Side-chain swaps in a minibinder against a bacterial Dabb family protein

The target is a bacterial Dabb family protein, or possibly one domain of it. The site considered is a largely helical surface of mixed polar and nonpolar character.

Target sequence: MVKHIVMWKHGDNFTKDEKKEHAKIIKESLEALKDKVPGVISIKVITEPLPSGSGDADLILDSSFESVEALNNYQVHPEHVKAATFVRSVVKDRKCIDYYE

Starting 87-residue minibinder: GLSRLSPEEEERRSAARDRLARRLEGKPVSERIRGYRRFLRRYPSAAFMAQFLNYLWDNGADMETYNELAEAAAEANQERQERAARQ

A model of the two together, with the target as the first chain:
């Protein structure tokens, strides 16, 4: 099982209400990919991470895949590309960690 | 299947990817895109596609450039799967 963890910050120049709406759209669109993309075990988007230290993520994708091949196919899948287009337009400072569990 | 390349073939592909990375060092995004497209025609691979897309994202490629490569990669992968399904 392969874990795919992504962190973002909200983009600049958005109001508090816009950021809440963006987070809702991102969560709904990314979590829907579980039913659209083969090889996805789980997808969860965390929209209110705890302020537990020096971390500064606003949004977290916590996902898991059957294999590295499944993860790679997910990232190029047309449904993922559609969702990622919106995400990229409203977030910044992407960090990504992948590992075996 | 794609997961059944020999160790020698996998090493050859990896060496080719490393040579591409060295050739593209310091090059602008537009030249990198042309290099990635040419490489993927010779070595069609979701793994390399994903690596190249992630590199572009992490290095600030404009949205249109990223989406164009991603859409072309998705289209090519779908066409390959459709041909395999017919035979």
């Amino acid at each position: 099982m392969v874990k795919h963890i992504v962190m973002w910050k909200h983009g600049d120049n958005f109001t508090k209400d816009e950021k809440k709406e963006h987070a809702k759209i991102i969560k709904e669109s990314l979590e829907a990919l579980k039913d659209k993309v083969p090889g996805v075990i789980s997808i969860k988007v965390i929209t209110e991470p705890l302020p537990s230290g020096s971390g500064d993520a606003d949004l977290i994708l916590d996902s898991s895949f059957e294999s590295v091949e499944a993860l790679n196919n997910y990232q190029v899948h047309p449904e993922h590309v559609k969702a990622a287009t919106f995400v990229r337009s409203v977030v910044k400072d992407r960090k990504c960690i992948d590992y075996y569990e | 299947g794609l997961s059944r390349l020999s160790p020698e073939e996998e090493e050859r592909r990896s060496a080719a990817r490393d040579r591409l990375a060295r050739r593209l060092e310091g090059k602008p995004v537009s030249e990198r895109i042309r290099g990635y497209r040419r490489f993927l025609r010779r070595y069609p691979s979701a793994a390399f596609m994903a690596q190249f897309l992630n590199y572009l994202w992490d290095n600030g490629a404009d949205m249109e450039t990223y989406n164009e490569l991603a859409e072309a990669a998705a289209e090519a992968n779908q066409e390959r799967q459709e041909r395999a399904a017919r035979q």

All structures are computed, and every effect reflects a model's assessment of the predicted interface, not a measurement. Each trial alters the reference, the best design so far. Swapped residues belong to the binder, and their contact partners to the target.

Trial 1. Tryptophan goes in place of loop residues Ala61 and Asp62 and of Met63 in helix 4, in a starting design with no reliable placement. The swaps are predicted to be unfavorable for binding. Placement remains uncertain, so contacts offer no explanation.

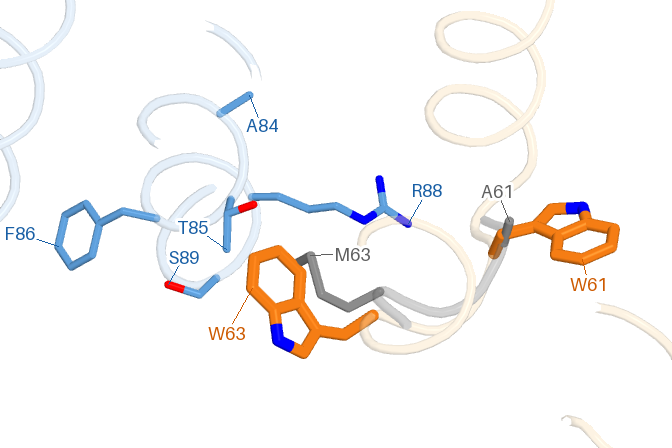
Tryptophan in place of Ala61 and Met63, with old side chains gray, new ones orange and target residues, including Arg88, blue. In every panel, a dashed line is a polar contact in that particular model; the text goes by what most predictions agree on, which may be fewer bonds.

Trial 2. Helix 4, still without defined contacts, takes arginine in place of Glu75 and isoleucine in place of Gln78. Against the reference, the pair raises predicted affinity and is kept. A pose emerges with Ile78 against Pro78, while Arg75 has no lasting partner; either swap could be responsible.

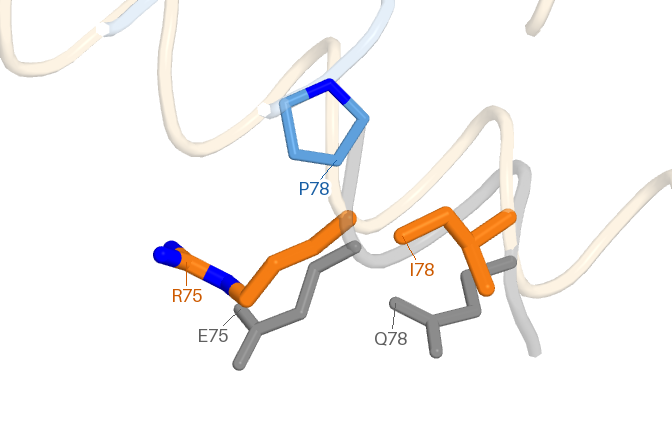
Arginine and isoleucine in place of Glu75 and Gln78, with target Pro78.

Trial 3. Glycine replaces Ala47, glutamine Ala50, phenylalanine Leu56 and tyrosine Gln81. Ala50 rests on Gln75, and the others graze Asn72, Arg88 and Asn73, respectively. Modelled binding deteriorates sharply. No reliable pose remains, perhaps because glycine loosens helix 3 or the larger residues crowd the interface.

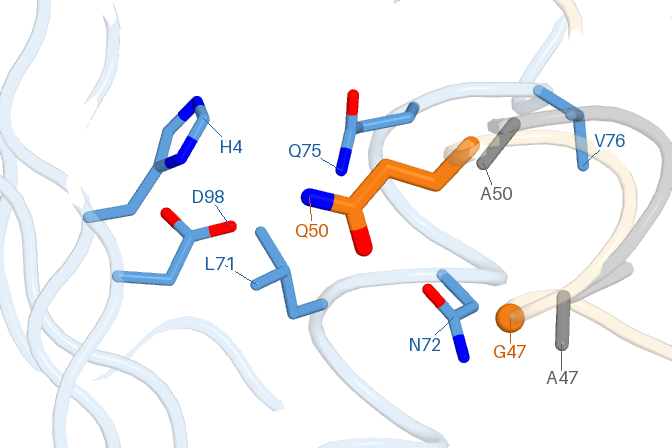
Glycine and glutamine in place of Ala47 and Ala50, overlaid on the earlier pose by target Asn72 and Gln75.

Trial 4. Glutamine replaces Asn54, alanine Trp57, glutamate Tyr66 and serine Asn67. Asn54 hydrogen-bonds to Gln75 and Arg94, and Asn67 to Thr85; both aromatics lie against Arg88, with Trp57 also reaching Val87 and Arg94. Introducing these swaps lowers predicted affinity. The pose becomes uncertain, plausibly through loss of aromatic packing.

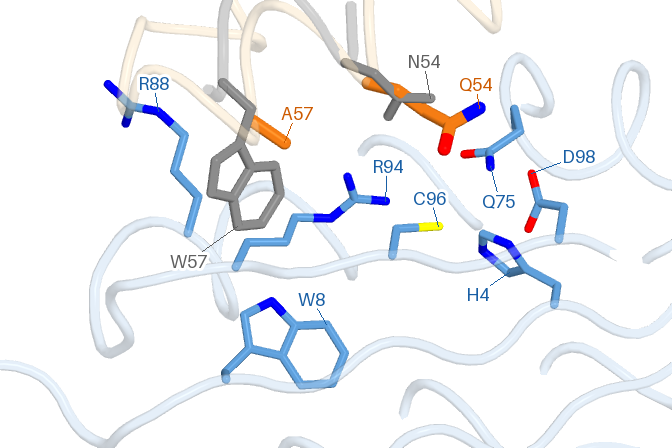
Glutamine and alanine in place of Asn54 and Trp57, with target Gln75, Arg88 and Arg94.

Trial 5. Asparagine replaces Gly1, threonine Ala50, and valine both Asn54 and Ala73. Gly1 brushes Glu69 and Asn73, Ala50 meets Gln75, Asn54 bonds to Gln75 and Arg94, and Ala73 meets Val76. The set is predicted to be strongly unfavorable. The binder has no dependable placement, possibly because three β-branched residues suit its helices poorly.

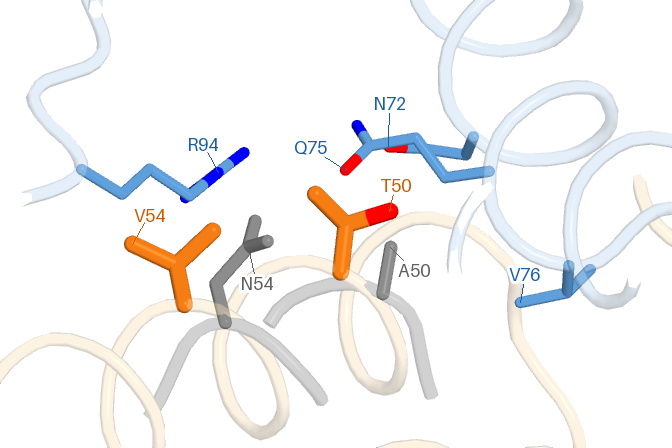
Threonine and valine in place of Ala50 and Asn54, overlaid on the earlier pose by target Gln75 and Arg94.

Trial 6. Glutamine goes in place of Arg32, which has no partner, Glu71, which skims Val81, and Ile78, which rests on Pro78. Relative to the reference, computed affinity rises, and the swaps are kept. Gln78 still meets Pro78, so that contact does not require isoleucine. Elsewhere, Leu53 gains Val76, Ala74 gains Val81 and Trp57 forms a backbone hydrogen bond with Arg88, while Asn54 loses its bonds, suggesting that the interface resettles.

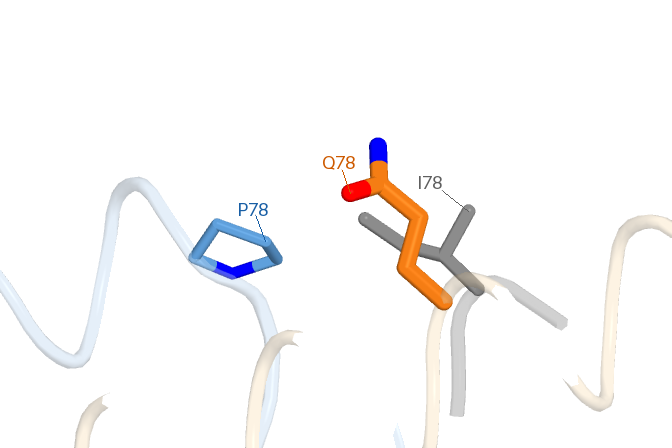
Glutamine in place of Ile78, with target Pro78.

Trial 7. Helix 3 takes valine in place of Ala50, which contacts Gln75, and glutamate and lysine in place of the unengaged Gln51 and Tyr55. Predicted binding deteriorates. Val50 adds Asn72, but Leu53 leaves Val76, and Trp57 loses Val87 and the backbone bond with Arg88; these losses may outweigh the gain.

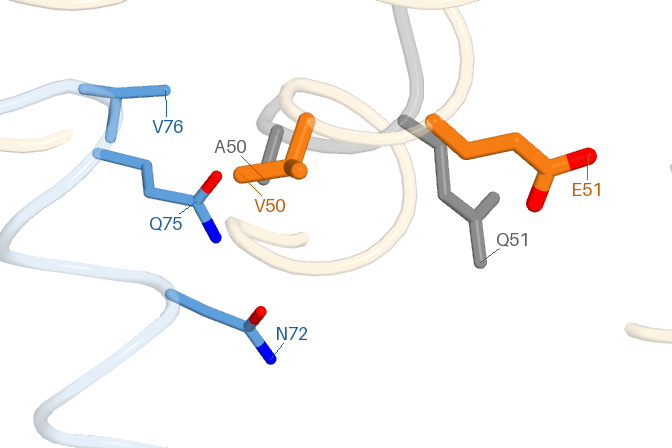
Valine and glutamate in place of Ala50 and Gln51, with target Asn72 and Gln75.

Trial 8. Valine and lysine again replace Ala50 and Tyr55, now with leucine in place of Met63, which lies against Arg88 and Ser89. Introducing this set greatly raises predicted affinity, giving a new reference. Val50 spans Asn72 and Gln75, and Leu63 retains only Ser89. Some packing is lost elsewhere, but new hydrogen bonds, from Asn54 and Tyr66 to Arg88 and from Asn77 to Asn73, may more than compensate. The shorter leucine perhaps frees Arg88 for its new partners, although no swap is isolated.

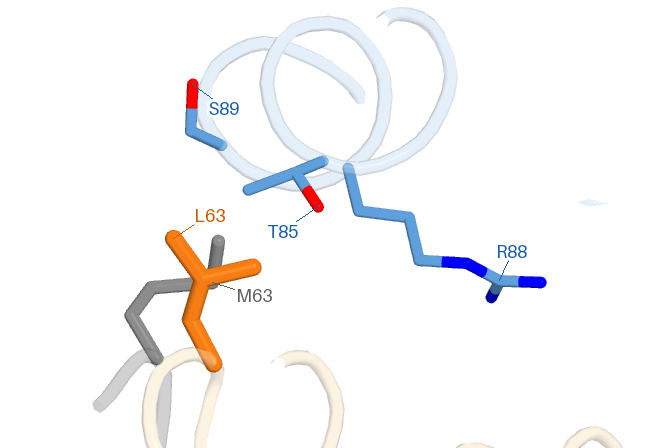
Leucine in place of Met63, with target Thr85, Arg88 and Ser89.

Trial 9. In helix 1, glutamine replaces Glu10, lysine Arg17 and leucine Ala21, none of which steadily touches the target. The swaps are computed to be highly unfavorable for binding. The new residues are equally unengaged, and although Asn54 loses its bond to Arg88, contacts hardly explain so large a decline.

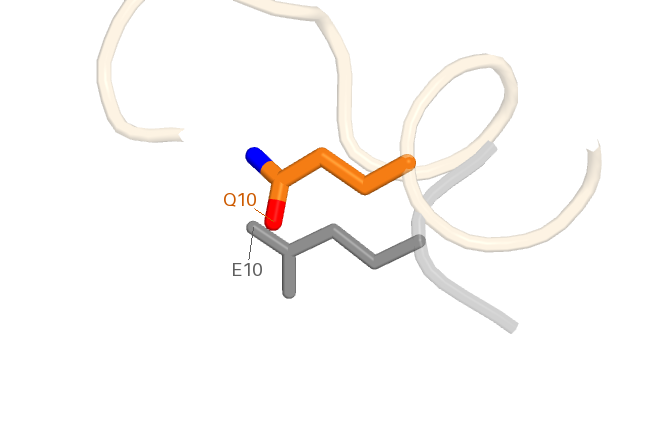
Glutamine in place of Glu10, with no target residue nearby.

Trial 10. Alanine goes in place of Val50, which spans Asn72 and Gln75; away from the interface, leucine replaces Glu10, alanine Ser30 and arginine Gln32. Against the reference, expected affinity falls steeply. Ala50 keeps only Gln75, and despite gains elsewhere, Asn54 and Tyr66 lose their bonds to Arg88. Reduced packing at position 50 may contribute.

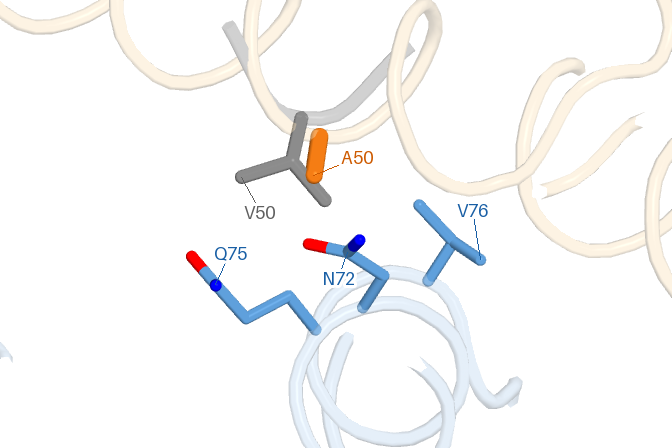
Alanine in place of Val50, with target Asn72, Gln75 and Val76.

Trial 11. Helix 3 takes tyrosine in place of Phe48 and glutamate in place of Gln51, both without lasting partners. Modelled binding holds about steady, and the reference stands. Neither new residue engages the target, which probably explains the tolerance.

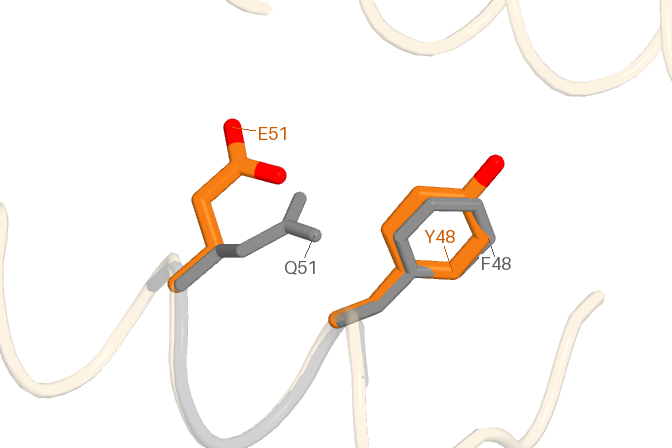
Tyrosine and glutamate in place of Phe48 and Gln51, with no target residue nearby.

Trial 12. Serine replaces Ala46, phenylalanine both Val50 and Leu53, and threonine Tyr66. Ala46 and Val50 share Asn72, Val50 also meets Gln75, Leu53 grazes Val76, and Tyr66 holds Arg88. Introducing these swaps greatly lowers predicted affinity. The pose is no longer defined; bulky rings may crowd helix 3, while threonine probably lacks tyrosine's reach.

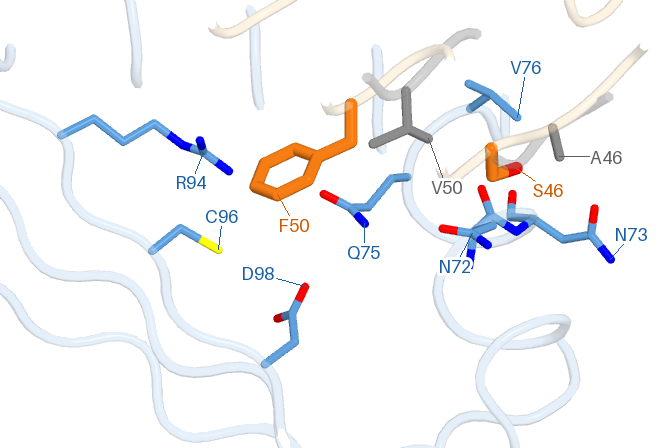
Serine and phenylalanine in place of Ala46 and Val50, overlaid on the earlier pose by target Asn72 and Gln75.

Trial 13. Along helix 4, methionine replaces Leu63, arginine Tyr66, leucine Asn77 and isoleucine Gln78. The originals contact, in order, Ser89, Arg88, both Asn73 and Val76, and Pro78. The combination is predicted to be very unfavorable. The binder adopts another pose, with Leu77 on Ile60, Ile78 on Asp62, and Met63 and Arg66 unengaged. Lost hydrogen bonds and repulsion between Arg66 and target Arg88 are plausible causes.

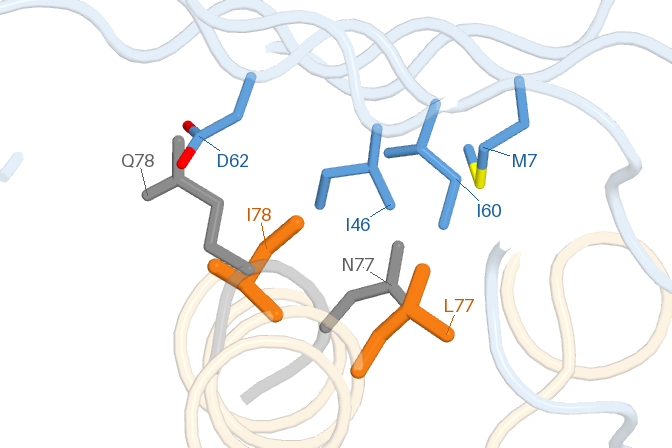
Leucine and isoleucine in place of Asn77 and Gln78, by target Ile60 and Asp62, with the old binder overlaid on the new pose.

Trial 14. Glutamine replaces Glu10, isoleucine Val29, glutamate Gln51 and methionine Leu69, one in each helix and all without steady contacts. With the reference as baseline, predicted affinity rises, and all four are kept. None engages the target, though Ala46 gains Asn73 and Asn54 loses its bond to Arg88. The contacts leave the improvement unexplained.

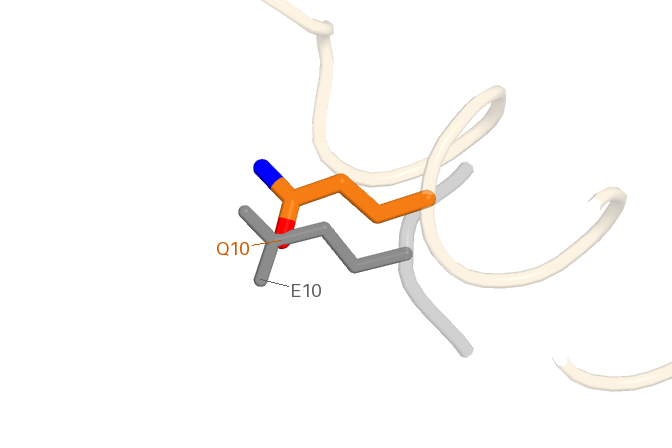
Glutamine in place of Glu10, with no target residue in range.

Trial 15. Helix 4 takes tyrosine in place of Ala70, which sits on Val81, and methionine in place of Gln81, which brushes Asn73. Computed binding deteriorates severely. Tyr70 meets Val76, Val81 and Ala84 and hydrogen-bonds to His80 and the Gln75 backbone, while Met81 rests on Asn73. Yet Asn67 loses its bond to Thr85, suggesting that the added bulk disturbs the neighboring fit.

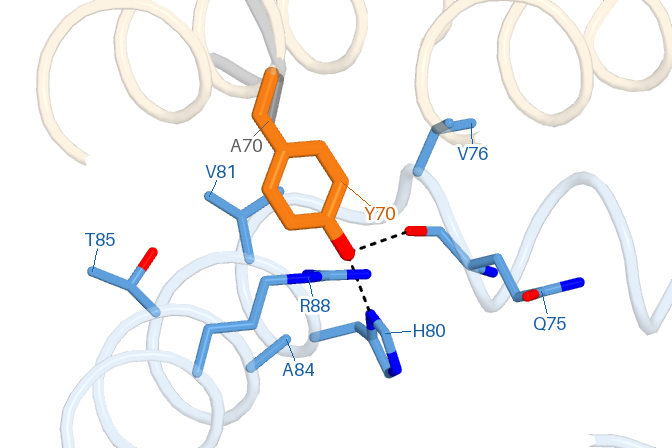
Tyrosine in place of Ala70, with target Gln75, His80, Val81 and Thr85.

Trial 16. Tyrosine replaces Leu2, phenylalanine Leu53, aspartate Tyr66 and glycine Gln81. Tyr66 lies against and bonds to Arg88; the others lightly touch Glu69, Val76 and Asn73, respectively. Introducing the set sharply lowers expected affinity. No dependable pose survives, hinting that a negative charge cannot substitute for the ring beside Arg88, though the other swaps may contribute.

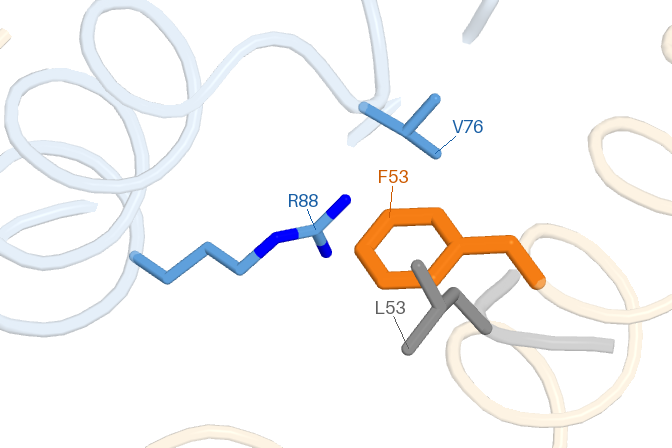
Phenylalanine in place of Leu53, overlaid on the earlier pose by target Val76 and Arg88.

The best design comes from trial 14 and builds on trials 2, 6 and 8. Its interface is confidently modelled, and its predicted binding is far better than that of the start.

Final sequence: GLSRLSPEEQERRSAARDRLARRLEGKPISEQIRGYRRFLRRYPSAAFMVEFLNKLWDNGADLETYNEMAQAAARANQERQERAARQ

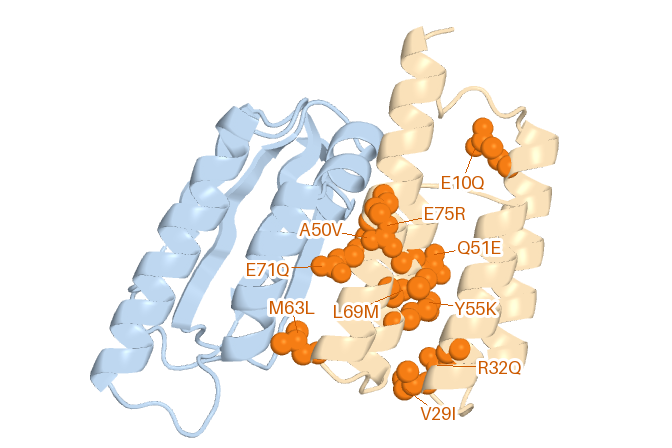
The final complex, with the target pale blue, the binder pale orange and side chains that differ from the start as orange spheres.

The predictions favor an interface carried by binder helices 3 and 4. Aromatic Trp57 and Tyr66 lie against target Arg88, with Tyr66 also hydrogen-bonding to it, and aliphatic Leu63 meets Ser89. The amides of Asn67 and Asn77 bond to target Thr85 and Asn73. Small nonpolar residues suit the close approaches: Ala46 against Asn72 and Asn73, Val50 against Asn72 and Gln75, Ala70 against Val81, and Ala74 against Pro78.

The predictions disfavor sets that remove the binder's aromatic or amide anchors, or that put large side chains at positions 50 or 70, even when contacts multiply. Because the swaps come in groups, and changes outside the interface also shift predicted affinity, these preferences remain inferences.